# Changes to a minibinder for a Wallemia mellicola protein

The target is NADH:ubiquinone oxidoreductase complex I intermediate-associated protein 30 from Wallemia mellicola.

Target sequence: MLTSILSYLGLSHNDAVIFPPFKKEDFKTVDDRIRGGSSESKITVSEDGKSIIFYGTLDSRTLGGAGFASQSVEFDNPLNYPQSKYDGIVIDIANVDTFGPHTFAFNLKTTKPSYRDDGRRQSSIVYESDFTIEKPQSLWLEWDSFKPTYRGKPAEDAPALDTTHITEISLMCRSHFQKVANGPFHIKITSLKAYKPNDKPK

Starting binder: MKEIKEVFQEYEKTSLKDIERSDELGDKLKYLVLEYLFGEEFVEKIKKHPKEVSGIIDEIFGFVYQDFGEHIKEEIKKEQ

A model of the two together, with the target as the first chain:
Amino acid sequence: MLTSILSYLGLSHNDAVIFPPFKKEDFKTVDDRIRGGSSESKITVSEDGKSIIFYGTLDSRTLGGAGFASQSVEFDNPLNYPQSKYDGIVIDIANVDTFGPHTFAFNLKTTKPSYRDDGRRQSSIVYESDFTIEKPQSLWLEWDSFKPTYRGKPAEDAPALDTTHITEISLMCRSHFQKVANGPFHIKITSLKAYKPNDKPK
Amino acid sequence: MKEIKEVFQEYEKTSLKDIERSDELGDKLKYLVLEYLFGEEFVEKIKKHPKEVSGIIDEIFGFVYQDFGEHIKEEIKKEQ
């Protein structure tokens, strides 16, 4: 009831399509601001806004065995995808030109940023879904594939994922402590949307 | 590395029911891991500027914890 009223008033995002249109300014790089890190990620948006390239380099050597690169989007109007209507998120990947890592994560947050008494940003619960991509394909990420973590640690007693109030998404590439090949990654994405039960091919 | 393993094991036992304890151990583990990876001098610089860098450092720790924790677990298995 409240979620339906907020949608009617334009206070939530109910359209199944999250992207396109892609806008570069929606993406924030969470880069390695620690001196010496050399993993990076970047976003290029096509001129017509219909595709984005998530690319960069993973280098775990400069971080002593760890490496990561990510891009995030915060939503002023939270995504509202009731599980009675939607089964998860689908990502359409149109091109993969990756010579290093092939394992990535798609992450969801359902809380707004908050701060501790000393001004530090308070950690939030992250619901993570890992995927492997070596070729163009649609990735169907069911709601149950999103596992809760807190500061990277599994958080089994976290609240169930509230798919009606998603405030942030992100794409992440990480090294798994030198178990994943270092090097450039390059992934073209043409669509990110919630999907219904009958959208998935049989 | 010994202290990292000990704090890691205690941190893994925490839950959201006692978030103050979880944050205490998480912060301890964060600085131990960052010191191991980047050296003592770097960690001292971060501690002097907590407001400016806290958000990005916490995100970095979350990523590092996932990767580094897998490494620690495998090292423990090798000793078994």

All structures and binding outcomes here come from a model's assessment of each variant's interface, and none is measured.

Round 1. D27→E + F38→R underperforms the starting binder, our first baseline, in silico. In the baseline, binder D27 forms salt bridges with target R116, R120 and R151, while binder F38 rests against target L63. Glutamate keeps the charge but lengthens the side chain, and arginine puts a charge beside a leucine. Either could hurt, but the model cannot place the variant reliably.

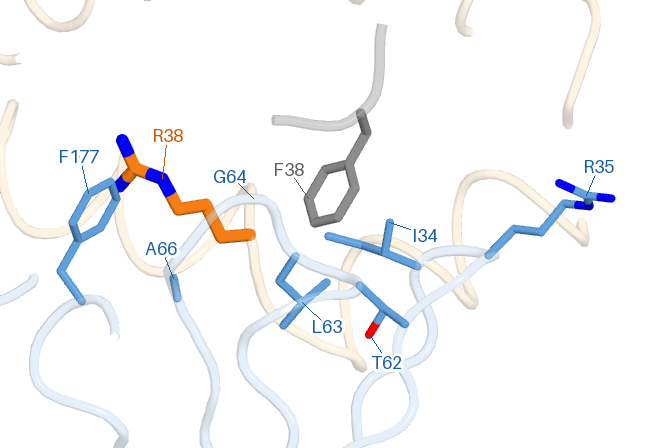
F38→R near target I34, R35 and L63, overlaid on the baseline pose, with the old side chain gray, the new one orange and target residues blue. In every panel, a dashed line is a polar contact in that particular model; only those that persist from model to model count as bonds in the text.

Round 2. D27→S + D58→L ranks worse, with no dependable pose. Serine cannot form binder D27's salt bridges, and leucine's side chain cannot replace the hydrogen bond from binder D58 to target S123. Losing acids probably suits this arginine-rich surface poorly.

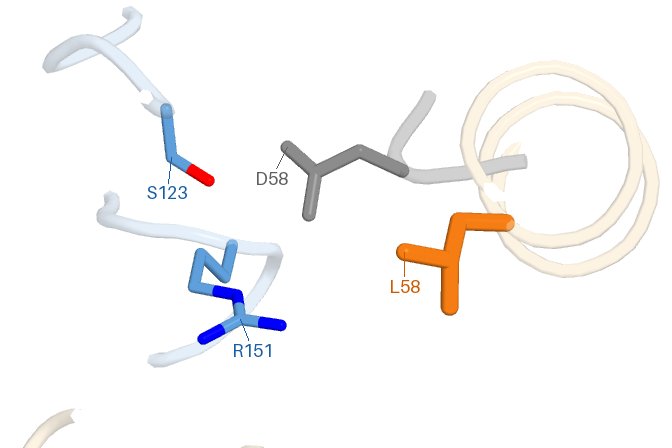
D58→L near target S123 and R151, overlaid on the baseline pose.

Round 3. Y11→A + K51→R is a poorer predicted binder, and its placement is uncertain. Binder Y11, in the first helix, hydrogen-bonds to the backbone of target Y150 and lies against target K153. Alanine lacks that reach, which seems a larger loss than exchanging positive residues beside target G119, though the effects are not separated.

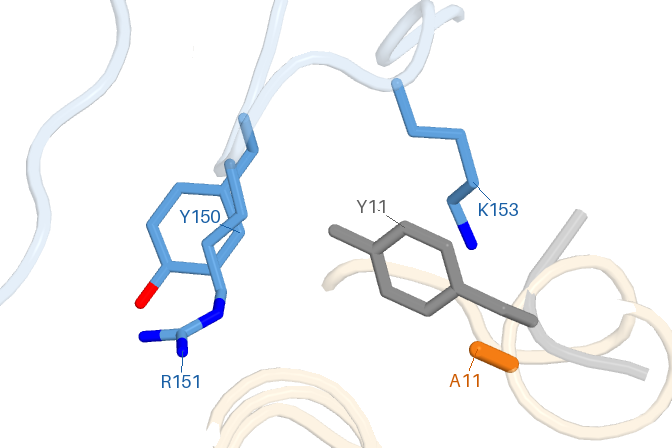
Y11→A with target Y150, R151 and K153.

Round 4. Y65→H + E74→K is less likely to bind, by the model, and finds no clear pose. Binder Y65, in the fourth helix, covers target G152 and K153, which a smaller, more polar ring may do less well. Binder E74 has no stable contact, but reversing its charge could also matter.

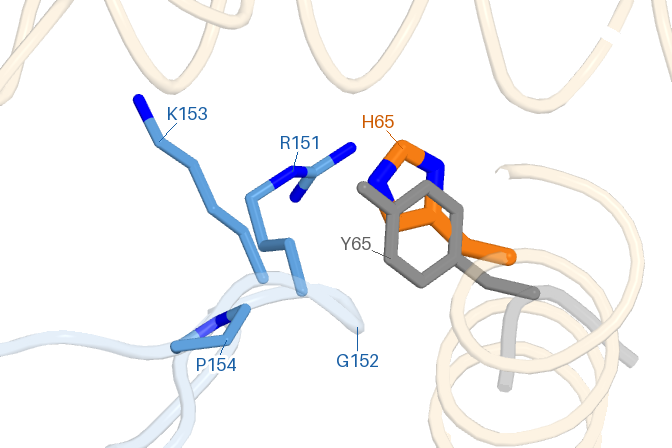
Y65→H with target G152, K153 and P154.

Round 5. D23→K + G55→A is predicted to bind worse, without a trustworthy pose. Binder D23, in the second helix, hydrogen-bonds to target Q122 and Y150 and forms a salt bridge with target R151. Lysine would plausibly repel that arginine. Binder G55 only grazes target R121, although alanine could restrict the binder's loop.

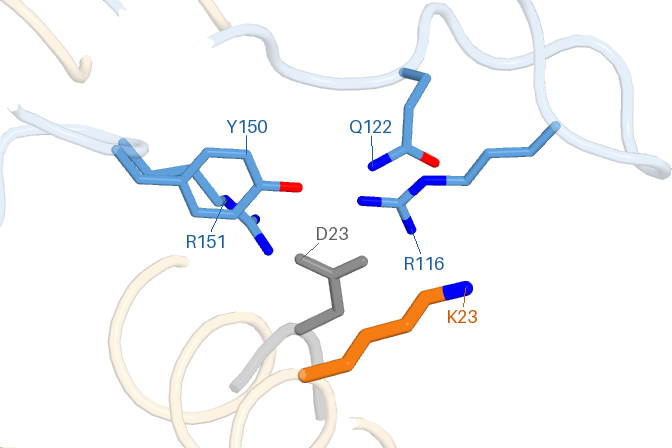
D23→K near target Q122, Y150 and R151, overlaid on the baseline pose.

Round 6. F63→L + E70→N ranks about level with the baseline and is not kept. Binder L63 retains phenylalanine's contacts with target F68 and M172 but loses target S70, and binder I60 loses target I34. Binder position 70 has no lasting contact either way. A nonaromatic hydrophobic residue apparently suffices on this patch.

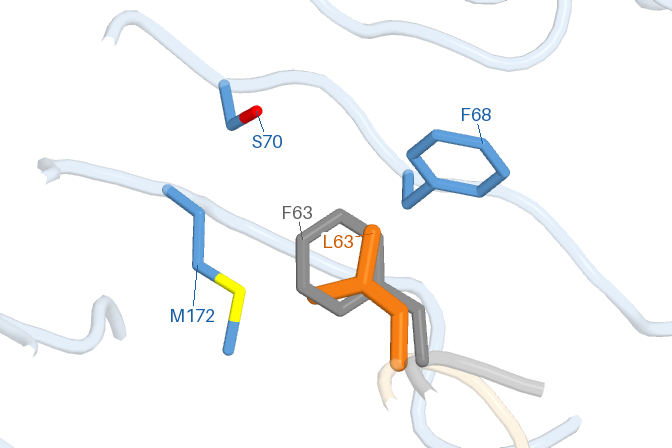
F63→L with target F68, S70 and M172.

Round 7. K51→I + G62→Q outperforms the baseline in silico and replaces it. Binder I51 touches target G119, as lysine did. Where binder G62 merely brushed target R151 and G152, glutamine hydrogen-bonds to their backbones and to target E128 and T149, and lies against target V126. Its amide both donates and accepts hydrogen bonds, suiting this polar site. Binder Y11 also gains a bond to target R151's backbone, and binder K30 no longer sits near the like-charged target R120. Q62 is the likelier source of the gain, though it is not tested alone.

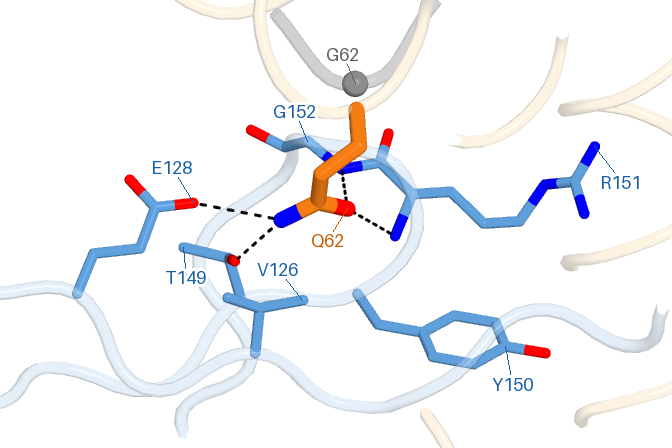
G62→Q with target V126, E128, T149, R151 and G152.

Round 8. D23→Y + F63→I ranks far worse than the new baseline and cannot be placed with confidence. Tyrosine removes binder D23's charge and adds bulk beside target R151. Isoleucine branches close to the backbone and may fit target F68, N107 and M172 less well than binder F63 does.

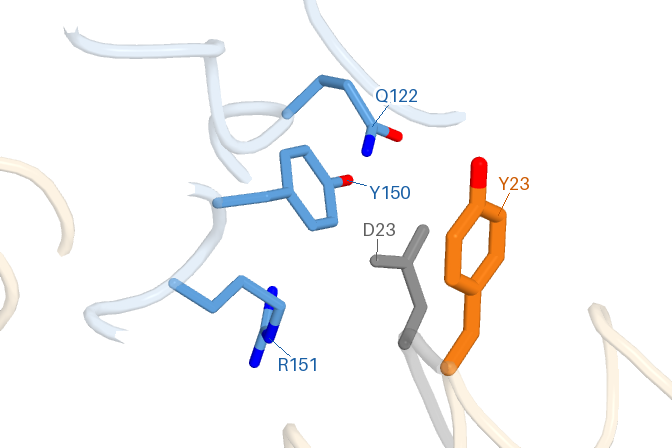
D23→Y near target Q122, Y150 and R151, overlaid on the baseline pose.

Round 9. D23→A + P50→A is a much poorer predicted binder, with an unresolved pose. Binder P50 hardly reaches target R120, whereas alanine at binder position 23 gives up side-chain bonds to target Q122, Y150 and R151. Alanine adds neither bulk nor positive charge, so the missing acid may be the common problem at 23.

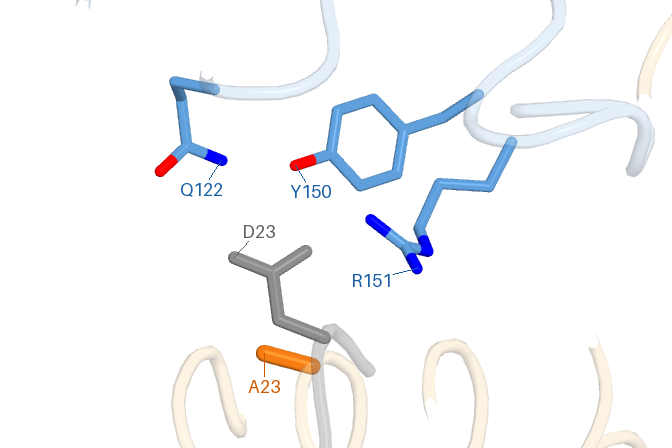
D23→A near target Q122, Y150 and R151, overlaid on the baseline pose.

Round 10. Y11→E + F42→V is far less likely to bind, by the model, and no reliable pose emerges. Binder Y11 bonds to the backbone of target Y150 and R151, while binder F42, in the third helix, leans on target I34 and R35. Removing both rings probably costs packing at separate sites.

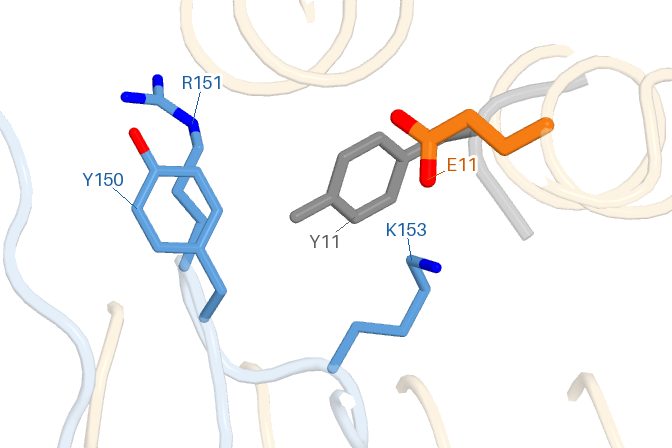
Y11→E near target Y150, R151 and K153, overlaid on the baseline pose.

Round 11. F42→Q + F63→T underperforms in silico, though it keeps a pose. Binder Q42 loses target R35 and scarcely meets target I34. Binder T63 still touches target F68 and M172, trading target N107 for R174, and binder Y11 loses its bond to target R151. These more polar replacements likely cover the hydrophobic patches less well.

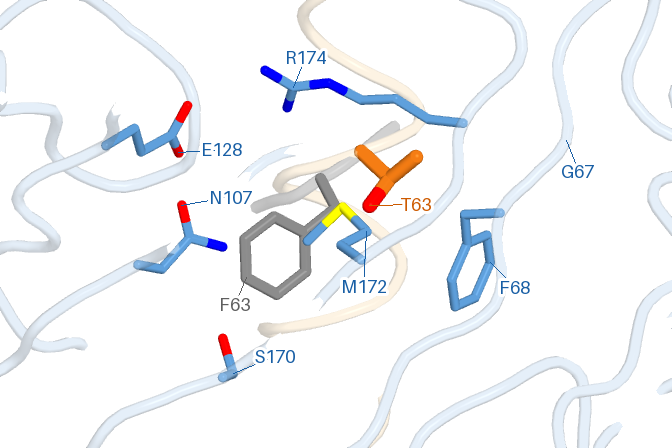
F63→T with target F68, N107, M172 and R174.

Round 12. Y11→E + K17→R is predicted to bind much worse, and its position on the target is unclear. Binder K17 bonds to target D157 through its backbone, which arginine could also do. Suspicion therefore falls on losing binder Y11's ring against target K153, consistent with rounds 3 and 10.

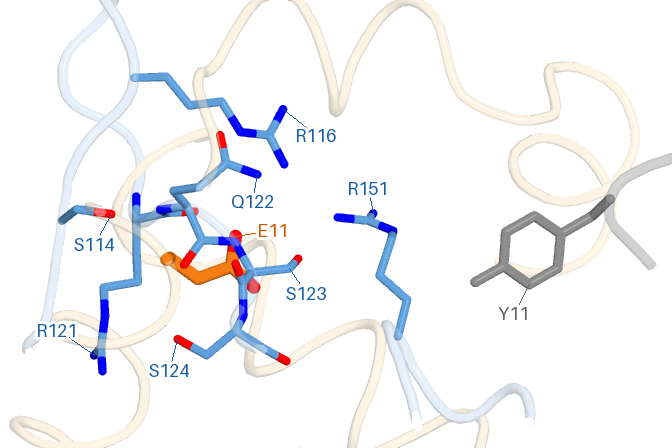
Y11→E near target R116, Q122 and R151, overlaid on the baseline pose.

Round 13. V64→S + Y65→H ranks far worse, with no convincing pose. Binder V64 makes only glancing contact with target F68, though serine could weaken the binder's helix. As in round 4, histidine may be a poor substitute for binder Y65 against target G152 and K153.

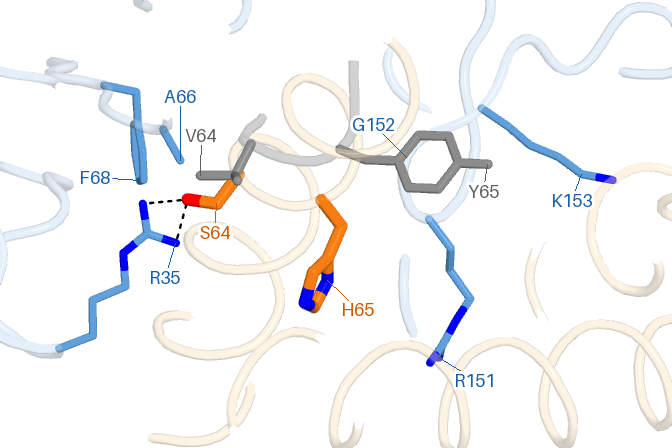
V64→S + Y65→H with target A66, F68, G152 and K153.

Round 14. D23→H + S54→Y greatly underperforms in silico, leaving the pose in doubt. Histidine lacks the negative charge that pairs binder D23 with target R151. Binder S54 sits against target R120 and bonds to target R121's backbone, where tyrosine may be too large.

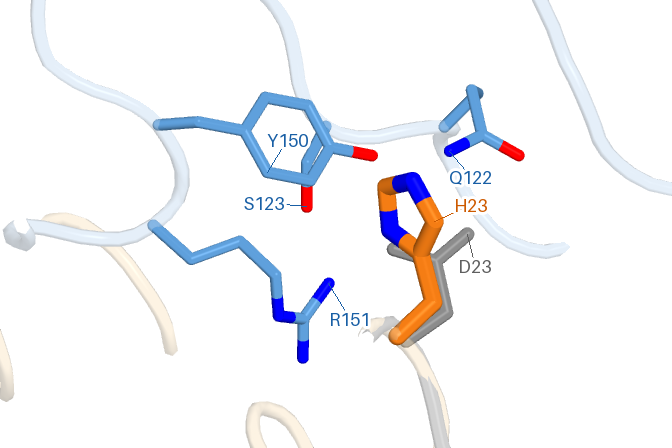
D23→H near target Q122, Y150 and R151, overlaid on the baseline pose.

Round 15. Q66→F + D67→N is predicted to bind about as well as the baseline, which stays. Binder F66 exchanges glutamine's hydrogen bonds to target E128 and R174 for packing against target R174 and H176. Binder N67 stays against target H176 and F177 and adds a bond to target S175's backbone, while binder Q62 loses its bonds to the backbone of target R151 and G152. Gains and losses seem to cancel.

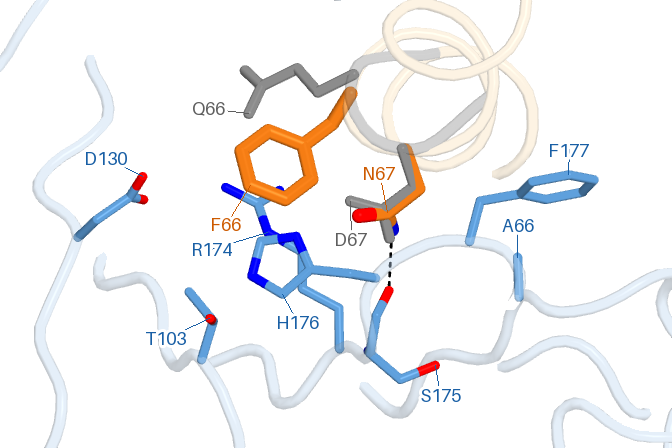
Q66→F + D67→N with target R174, S175, H176 and F177.

Round 16. P50→E + E79→D is a far better predicted binder and becomes the baseline. Binder P50 only skimmed target R120, and neither new residue makes a persistent contact. Instead the pose shifts. Binder K17 gains a salt bridge with target D157, and the backbones of binder Y11 and D23 bond to target K153 and R151, respectively. Binder Y11 loses its bond to target Y150, and binder L16 leaves target D157. Replacing proline may free the binder's loop, but the contacts do not establish the cause.

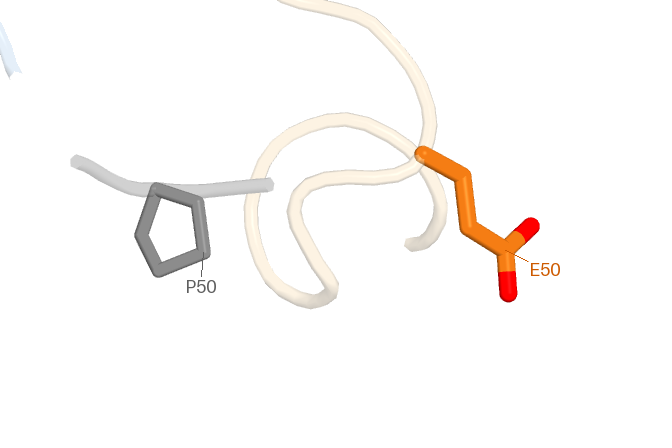
P50→E, with the old binder overlaid on the new pose and no target residue near enough to draw.

The best design carries P50→E + K51→I + G62→Q + E79→D. It ranks far better than the start, and its interface is predicted with confidence.

Final binder: MKEIKEVFQEYEKTSLKDIERSDELGDKLKYLVLEYLFGEEFVEKIKKHEIEVSGIIDEIFQFVYQDFGEHIKEEIKKDQ

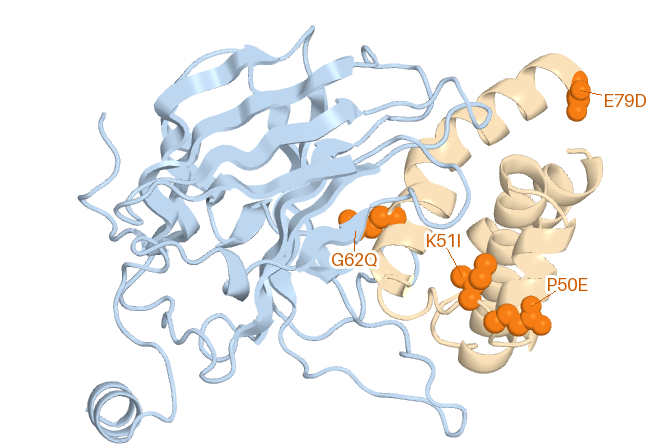
The final complex, with the target pale blue, the binder pale orange and side chains differing from the start as orange spheres.

Because every round pairs changes, preferences at single positions remain inferences. The predictions favor acids at binder positions 23 and 27, facing target R151, and at 58, which finally pairs with target K109 and bonds to target S124. They favor tyrosines at binder 11 and 65 along the target's Y150–K153 loop, and glutamine at binder 62, whose final hydrogen bonds go to target N107 and E128.

They also favor phenylalanines at binder 38 and 42, against target L63, I34 and R35, and a sizable hydrophobic residue at binder 63, against target F68, where leucine is tolerated in the starting design. Binder 54 may need to stay small, while 66 and 67 accept different chemistry together, and glutamate at 50 accompanies the better-ranked pose. The changes to avoid, by these predictions, are removing the acid at binder 23, replacing either tyrosine with a smaller residue, and putting polar or charged side chains on the hydrophobic patches.